# Shaping a minibinder against a mussel C1q domain

The target was a C1q domain-containing protein from Dreissena polymorpha: MAFFLAEVSSVAFTACVSAQDVINIGHGQTIVFDQVYTNTGNSYKRTTGIFTAPMDGVYGFHLSVMVLDSNALYLNLVKNGEHFEGMAIYGNGRFTTVSEFWNIELAKGDDVWIRTDTNYIDGHLGTIHGWCHTQFSGFFIN

The starting design was a 70-residue minibinder: MKIYKEDLKDEEVRELIEAAAKYSEEVLKMTYEEFKKKHPELIKKYSSKIYAVANQIGYAKKEEAEEKKQ

Structure prediction before any mutation:
Amino acid sequence: MAFFLAEVSSVAFTACVSAQDVINIGHGQTIVFDQVYTNTGNSYKRTTGIFTAPMDGVYGFHLSVMVLDSNALYLNLVKNGEHFEGMAIYGNGRFTTVSEFWNIELAKGDDVWIRTDTNYIDGHLGTIHGWCHTQFSGFFIN
Amino acid sequence: MKIYKEDLKDEEVRELIEAAAKYSEEVLKMTYEEFKKKHPELIKKYSSKIYAVANQIGYAKKEEAEEKKQ
């Protein structure tokens, strides 16, 4: 068994949407969580909204989205550009928050981000509420 | 699109953003699978990240254009 006194294998980020609202949402649109609270291990890039796994393992991801209109919004967690997990949100003219959590096995170098659904043509283009009420987090489990 | 200084210290991030900007309008017209089929060399060099970043840039430009019409 090897041990390192300064071993810091912690990988964790929490970021939010800083703008007041994300409007004019398109299909397949990358959602960028640009205000970073935590980014241990520097694996999340706030400019691109992309998390890149620095090592093989299982990662937890949490997504919490607040919307304020009556249209459905479909979001995907994507892995390497491919749809991996999905979330559906229905607003009803009031602030509505939906949250999902995923445990995902990743290989080193796998990319993860959030985008609006690409294939739902009747997609309901809601407004994502910002001011950090919409957040994305990830962390290494093992 | 906002570009944060700490991310520009990463040469790969800088290069990715510059390359992705060239495709920012094109990606709004197609799915990732269509883009990958059309530009396999870009996927090989930059992975799927180039599509995601180009998409981000494309929508940012579209939003700026809509604001200026007002």

The site spanned target loops around Gly26 to Val32 and Lys45 to Ile50, along with a neighboring surface that included Gly81, Asp111 and Trp113. All structures were computed models, and every binding outcome was predicted from them rather than measured. Each step was compared with the parent sequence, meaning the best design up to that point.

## The Trp113 face and the Gly26 to Val32 loop

The first step changed binder tyrosine 32 to phenylalanine and alanine 52 to serine. Tyr32 had rested against target Gly81, while Ala52 lay on target Trp113 and made a backbone hydrogen bond with target Thr30. One would expect this variant to bind more tightly, and it became the parent sequence. Phe32 also reached target Glu82, and Ser52 hydrogen-bonded to Thr30 while staying against Trp113. A small hydroxyl plausibly suited that partly polar spot, but neither change was tested alone.

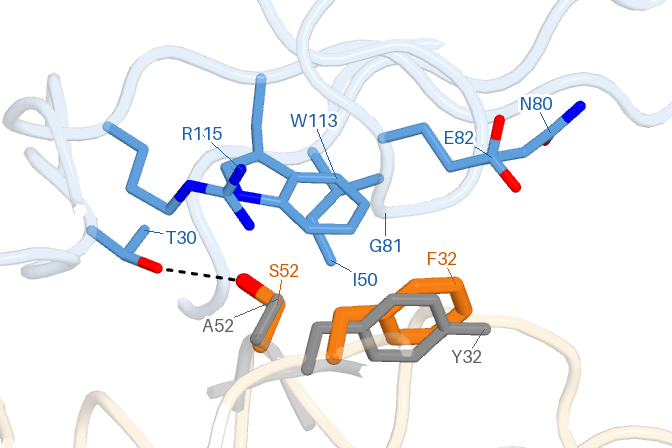
Binder tyrosine 32 to phenylalanine and alanine 52 to serine, with old side chains gray, new ones orange, and target residues including Thr30, Gly81 and Trp113 blue. Throughout, dashed lines are the polar contacts of just the one model drawn; the description keeps to bonds found in a majority of the models.

Next, binder tyrosine 59 went to glutamine. The tyrosine had covered target Gly26 and Gln29 and hydrogen-bonded to the backbone of target His27. The change was predicted to be strongly unfavorable for binding, and no reliable complex emerged. Glutamine could still offer hydrogen bonds, but probably could not replace a flat ring lying against the loop.

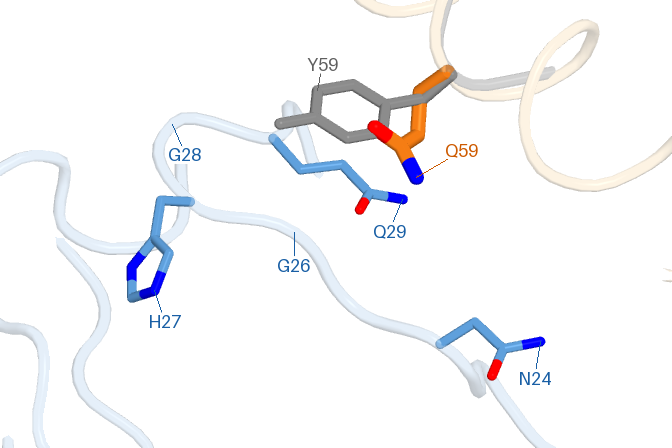
Binder tyrosine 59 to glutamine, laid onto the earlier pose beside target Gly26, His27 and Gln29.

Binder glutamine 56 to arginine altered a residue that nestled among target Thr30, Val32 and Thr48 and bonded to the Thr48 backbone. Relative to the parent sequence, this greatly weakened the predicted association. The binder's placement became uncertain, perhaps because a long, charged side chain fitted poorly among those small, uncharged neighbors.

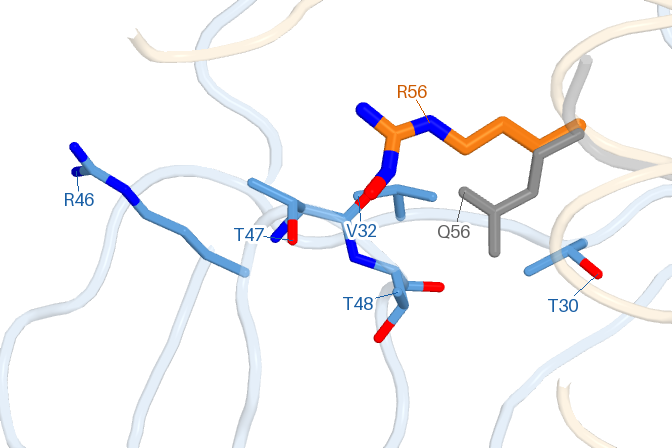
Binder glutamine 56 to arginine near target Thr30, Val32 and Thr48.

## Around Thr47 and Asp111

One step combined binder tyrosine 4 to glutamine with aspartate 7 to asparagine. Tyr4 had lain against target Asp34, Arg46 and Thr47, hydrogen-bonding to Asp34 and, through backbone, to Thr47. Asp7 had bonded to Thr47 too. The takeaway was that predicted binding deteriorated sharply, leaving no trustworthy arrangement. Losing the ring, the negative charge, or both could have been responsible.

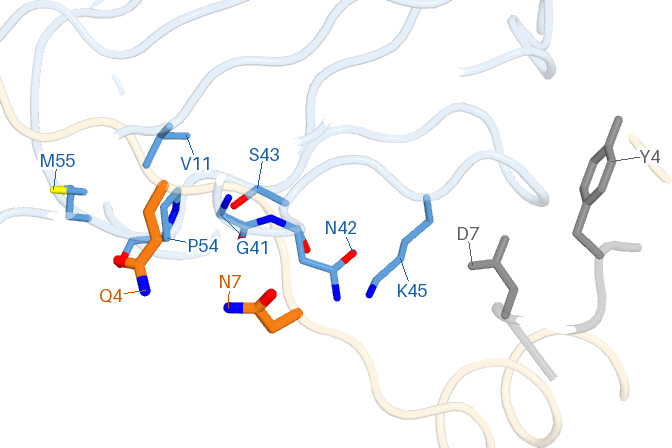
Binder tyrosine 4 to glutamine and aspartate 7 to asparagine, laid onto the earlier pose, with target residues including Asn42, Ser43 and Lys45.

Binder lysine 49 to isoleucine replaced a side chain that touched target Ile50 and formed a salt bridge with target Asp111. Predicted binding after this change was much reduced, and the binder could not be placed with confidence. Isoleucine offered hydrocarbon for Ile50 but no charge for Asp111, suggesting that the ion pair mattered.

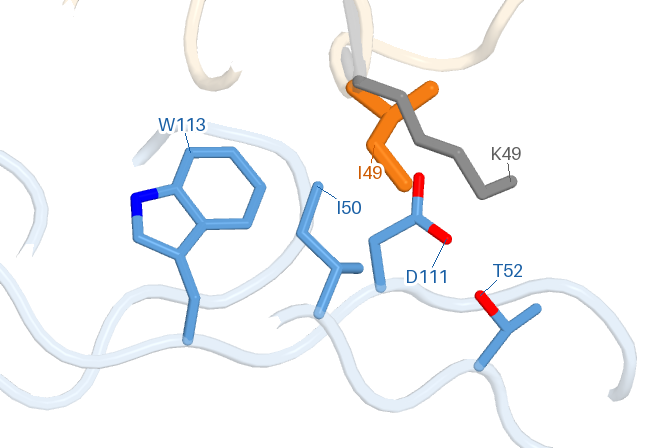
Binder lysine 49 to isoleucine, laid onto the earlier pose near target Ile50, Asp111 and Trp113.

## The binder's helices and the loops they faced

Binder serine 24 to alanine and lysine 61 to leucine involved two helical positions without steady target contacts. This form was predicted to grip the target more tightly and became the parent sequence. Neither new residue engaged the target, although binder Ser48 regained a hydrogen bond to the target Gly81 backbone that had vanished in the first step. Alanine and leucine both favor helices, so the benefit may have come through the binder's own fold.

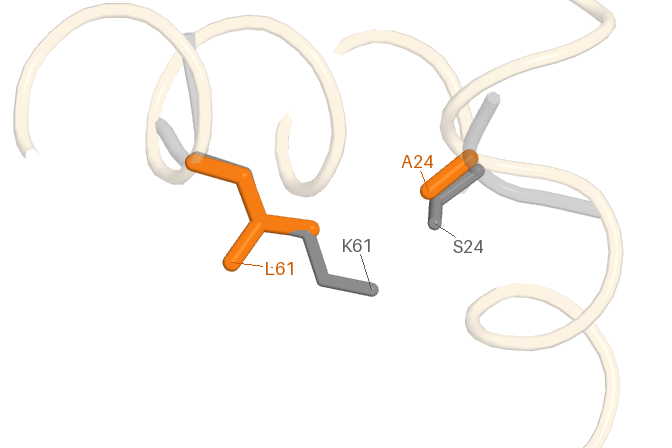
Binder serine 24 to alanine and lysine 61 to leucine, with no target residue close enough to draw.

Binder tyrosine 59 to asparagine revisited the ring lying on target Gly26 and Gln29. One would expect this variant to bind far more weakly than the parent sequence. As with glutamine, no dependable complex was found. Both amides lacked tyrosine's broad surface and reach, which likely let it cover the loop while bonding to the target His27 backbone.

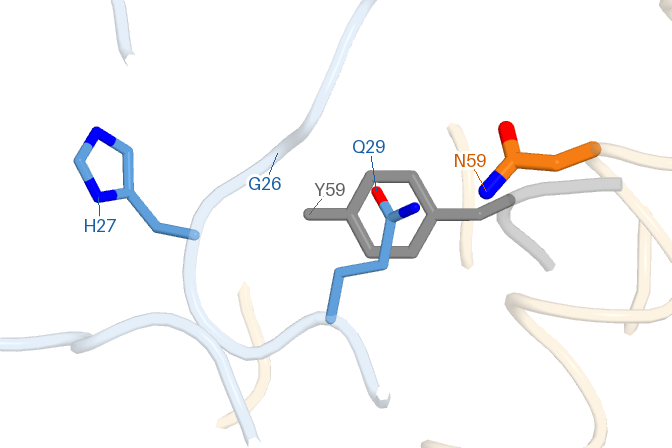
Binder tyrosine 59 to asparagine beside target Gly26, His27 and Gln29.

The following step paired binder tyrosine 4 to phenylalanine with glutamate 6 to lysine. Tyr4 had hydrogen-bonded to target Asp34, and Glu6 had formed a salt bridge with target Arg46. The pair was computed to be highly unfavorable for binding, and the binding mode was unresolved. Phenylalanine kept the ring without its hydroxyl, while lysine brought a like charge toward Arg46; either could have hurt.

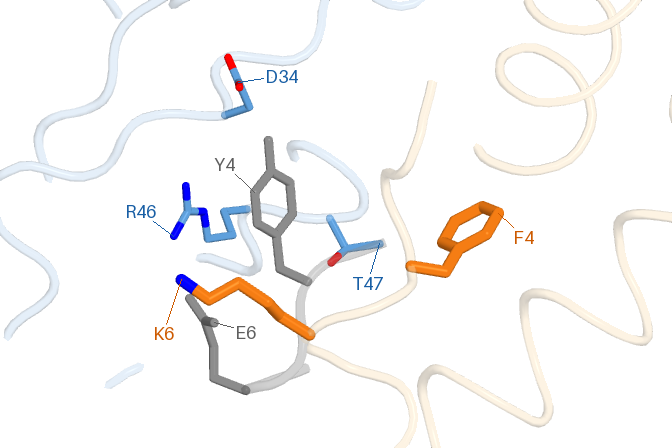
Binder tyrosine 4 to phenylalanine and glutamate 6 to lysine, laid onto the earlier pose near target Asp34, Arg46 and Thr47.

Binder serine 52 to leucine changed the residue that bonded to target Thr30 and sat against target Trp113. Relative to the parent sequence, it severely weakened the modeled association and gave no convincing complex. Since alanine and serine had both been accommodated here, leucine was probably too bulky.

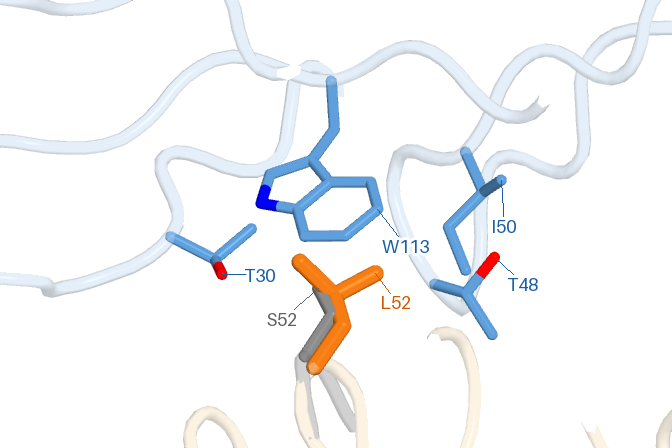
Binder serine 52 to leucine near target Thr30, Ile50 and Trp113.

## The rim of the Lys45 to Thr48 loop

Binder isoleucine 17 to leucine concerned a side chain that only grazed target Thr47. Here the takeaway was that predicted binding held roughly steady, so the parent sequence stayed. Leu17 had no lasting target contact, and a few contacts shifted elsewhere. Exchanging similar hydrophobic residues at the margin apparently mattered little.

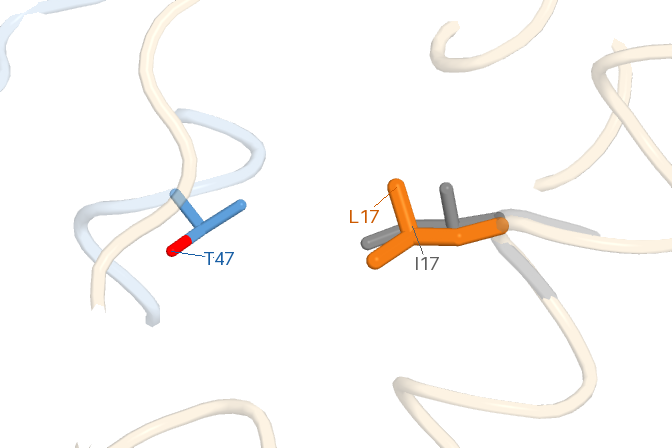
Binder isoleucine 17 to leucine near target Thr47.

Binder lysine 2 to arginine affected another residue that merely brushed target Thr47. Modeled binding afterward was greatly reduced. Arg2 lightly touched target Asp34 and Thr47, and binder Asp7 gained a salt bridge with target Arg46, but binder Tyr4 lost its packing and hydrogen bond with Asp34. Even with its charge preserved, the change seemed to disturb the neighboring tyrosine.

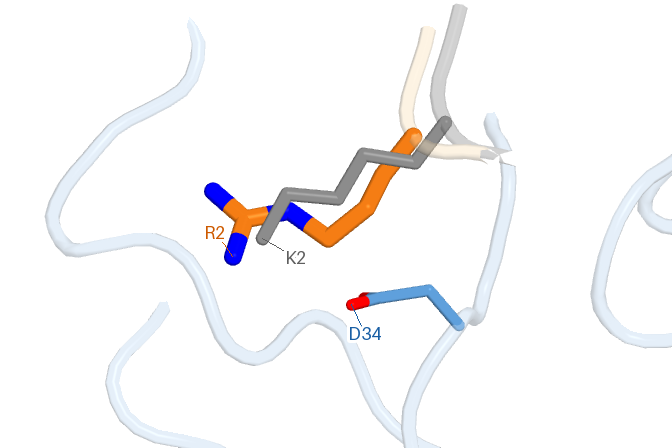
Binder lysine 2 to arginine near target Asp34.

Binder tyrosine 4 to lysine came together with asparagine 55 to leucine. Tyr4 had bridged target Asp34, Arg46 and Thr47, while Asn55 had hydrogen-bonded to the backbone of target Gly28 and Thr30. This form was predicted to grip far less tightly. Lys4 sat near the like charge of Arg46, Leu55 scarcely reached Gly28, and the binder's opening residues lost contacts with Thr47. Both changes removed hydrogen bonds, so their shares could not be separated.

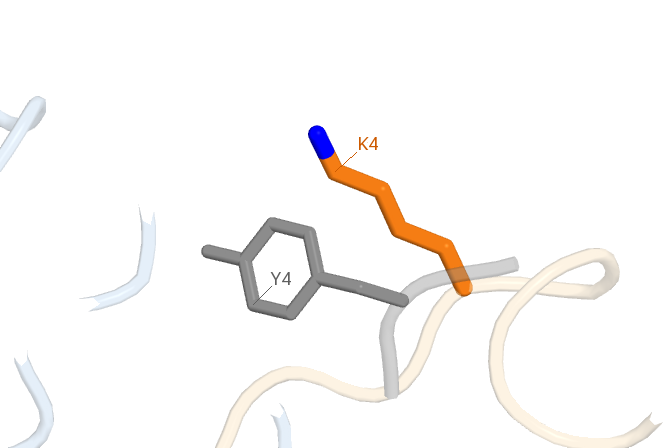
Binder tyrosine 4 to lysine, with the old binder laid onto the new pose and no target residue close enough to draw.

## Between Thr30 and Trp113

Binder glutamine 56 to threonine shortened the side chain set among target Thr30, Val32 and Thr48. One would expect this variant to bind more tightly, and it was carried forward as the parent sequence. Thr56 only skimmed Thr30 and Val32, while binder Ser52 gained a hydrogen bond to target Trp113. Given the arginine result, a compact residue may have let the helix settle better, even though it made less contact itself.

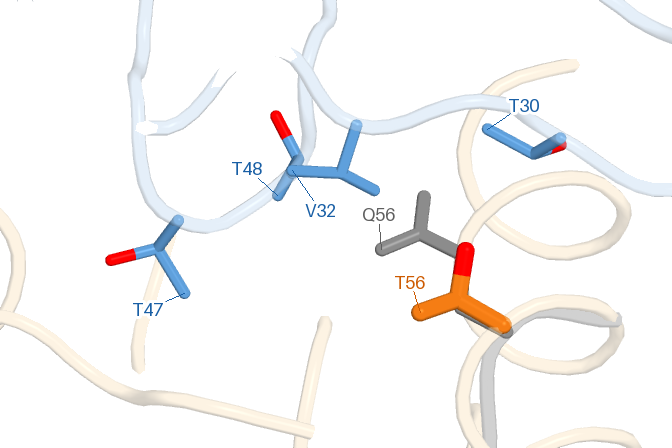
Binder glutamine 56 to threonine near target Thr30, Val32 and Thr48.

Binder serine 48 to tyrosine was then combined with asparagine 55 to histidine. Ser48 had rested on target Asn80 and Trp113, and Asn55 had bonded to the target backbone at Gly28 and Thr30. Together they were predicted to be very unfavorable for binding. Tyr48 lay against target Gly81 and Trp113 and bonded to target Arg115, but His55 lost the backbone bonds. Binder Phe32 left target Gly81 and Glu82, and binder Ser47 released target Asp111. Either larger residue might have displaced the binder.

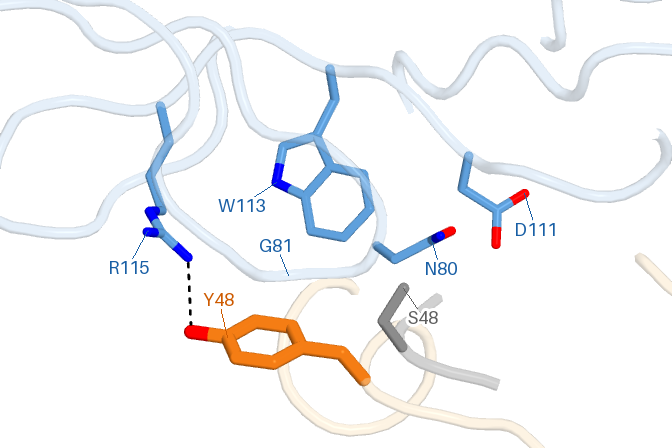
Binder serine 48 to tyrosine near target Gly81, Trp113 and Arg115.

## Helical positions and the Lys45 edge

Binder lysine 5 to glutamate and alanine 20 to glycine changed two residues with no persistent target contact. Relative to the parent sequence, they strengthened the predicted association, and both were kept. Neither new residue made a steady contact, so the interface did not explain the gain.

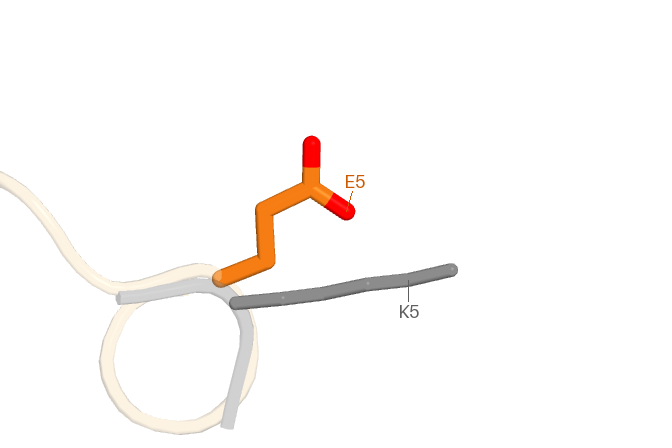
Binder lysine 5 to glutamate and alanine 20 to glycine, with no target residue close enough to draw.

Binder serine 52 to phenylalanine accompanied threonine 56 to histidine. Ser52 had bonded to target Thr30 and Trp113, while Thr56 had lightly touched target Thr30 and Val32. The takeaway was a steep fall in predicted binding, with no credible complex. Crowding was a likely cause, consistent with the earlier leucine and arginine results at these positions.

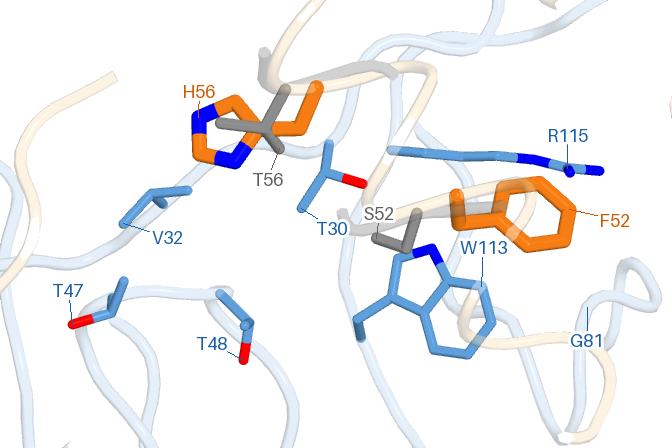
Binder serine 52 to phenylalanine and threonine 56 to histidine near target Thr30, Val32 and Trp113.

Binder aspartate 10 to leucine replaced a salt-bridge partner of target Lys45. Predicted binding after the change was much reduced. Leu10 still leaned on Lys45 but could not pair with its charge, and a separate salt bridge between binder Lys36 and target Glu82 also disappeared. Hydrophobic contact was apparently a poor substitute for the ion pair.

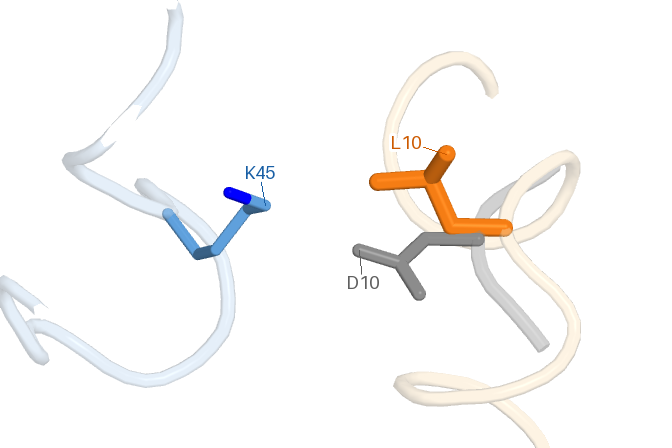
Binder aspartate 10 to leucine beside target Lys45.

## The interface as a whole

The best design carried Glu5, Gly20, Ala24, Phe32, Ser52, Thr56 and Leu61. Its interface was modeled confidently, and it was predicted to bind far better than the starting design.

Its sequence was: MKIYEEDLKDEEVRELIEAGAKYAEEVLKMTFEEFKKKHPELIKKYSSKIYSVANTIGYALKEEAEEKKQ

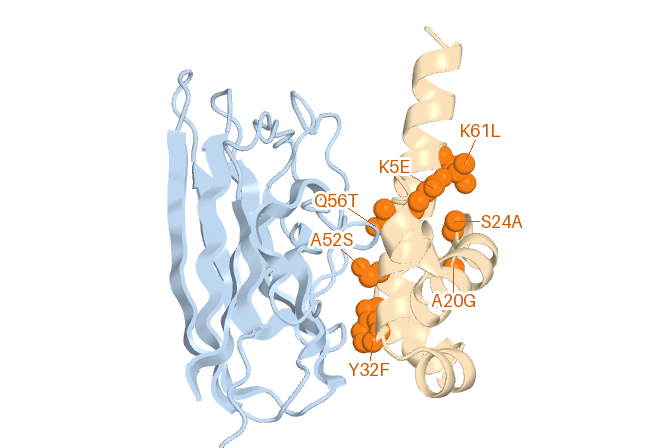
The final complex, with the target pale blue, the binder pale orange, and side chains differing from the start as orange spheres.

The predictions favored tyrosine at binder position 59, covering the target's Gly26 to Gln29 loop, and charge pairing from binder Lys49 to target Asp111 and binder Asp10 to target Lys45. They also favored compact residues at binder positions 52 and 56: serine hydrogen-bonding to target Thr30 and Trp113, and threonine beside target Val32.

Evidence was less direct where changes came only in pairs. There, the models supported keeping binder Tyr4, Glu6 and Asp7 against target Asp34, Arg46 and Thr47, binder Asn55 on the target Gly28 and Thr30 backbone, and a small binder Ser48 beside target Trp113.

The predictions argued against bulk at binder positions 52 and 56, amides in place of Tyr59, hydrophobic replacements for Lys49 or Asp10, and changes that unseated Tyr4. Overall, they favored a binder that matched this target's charges, bonded to its exposed loop backbone, and kept its side chains small between target Thr30 and Trp113.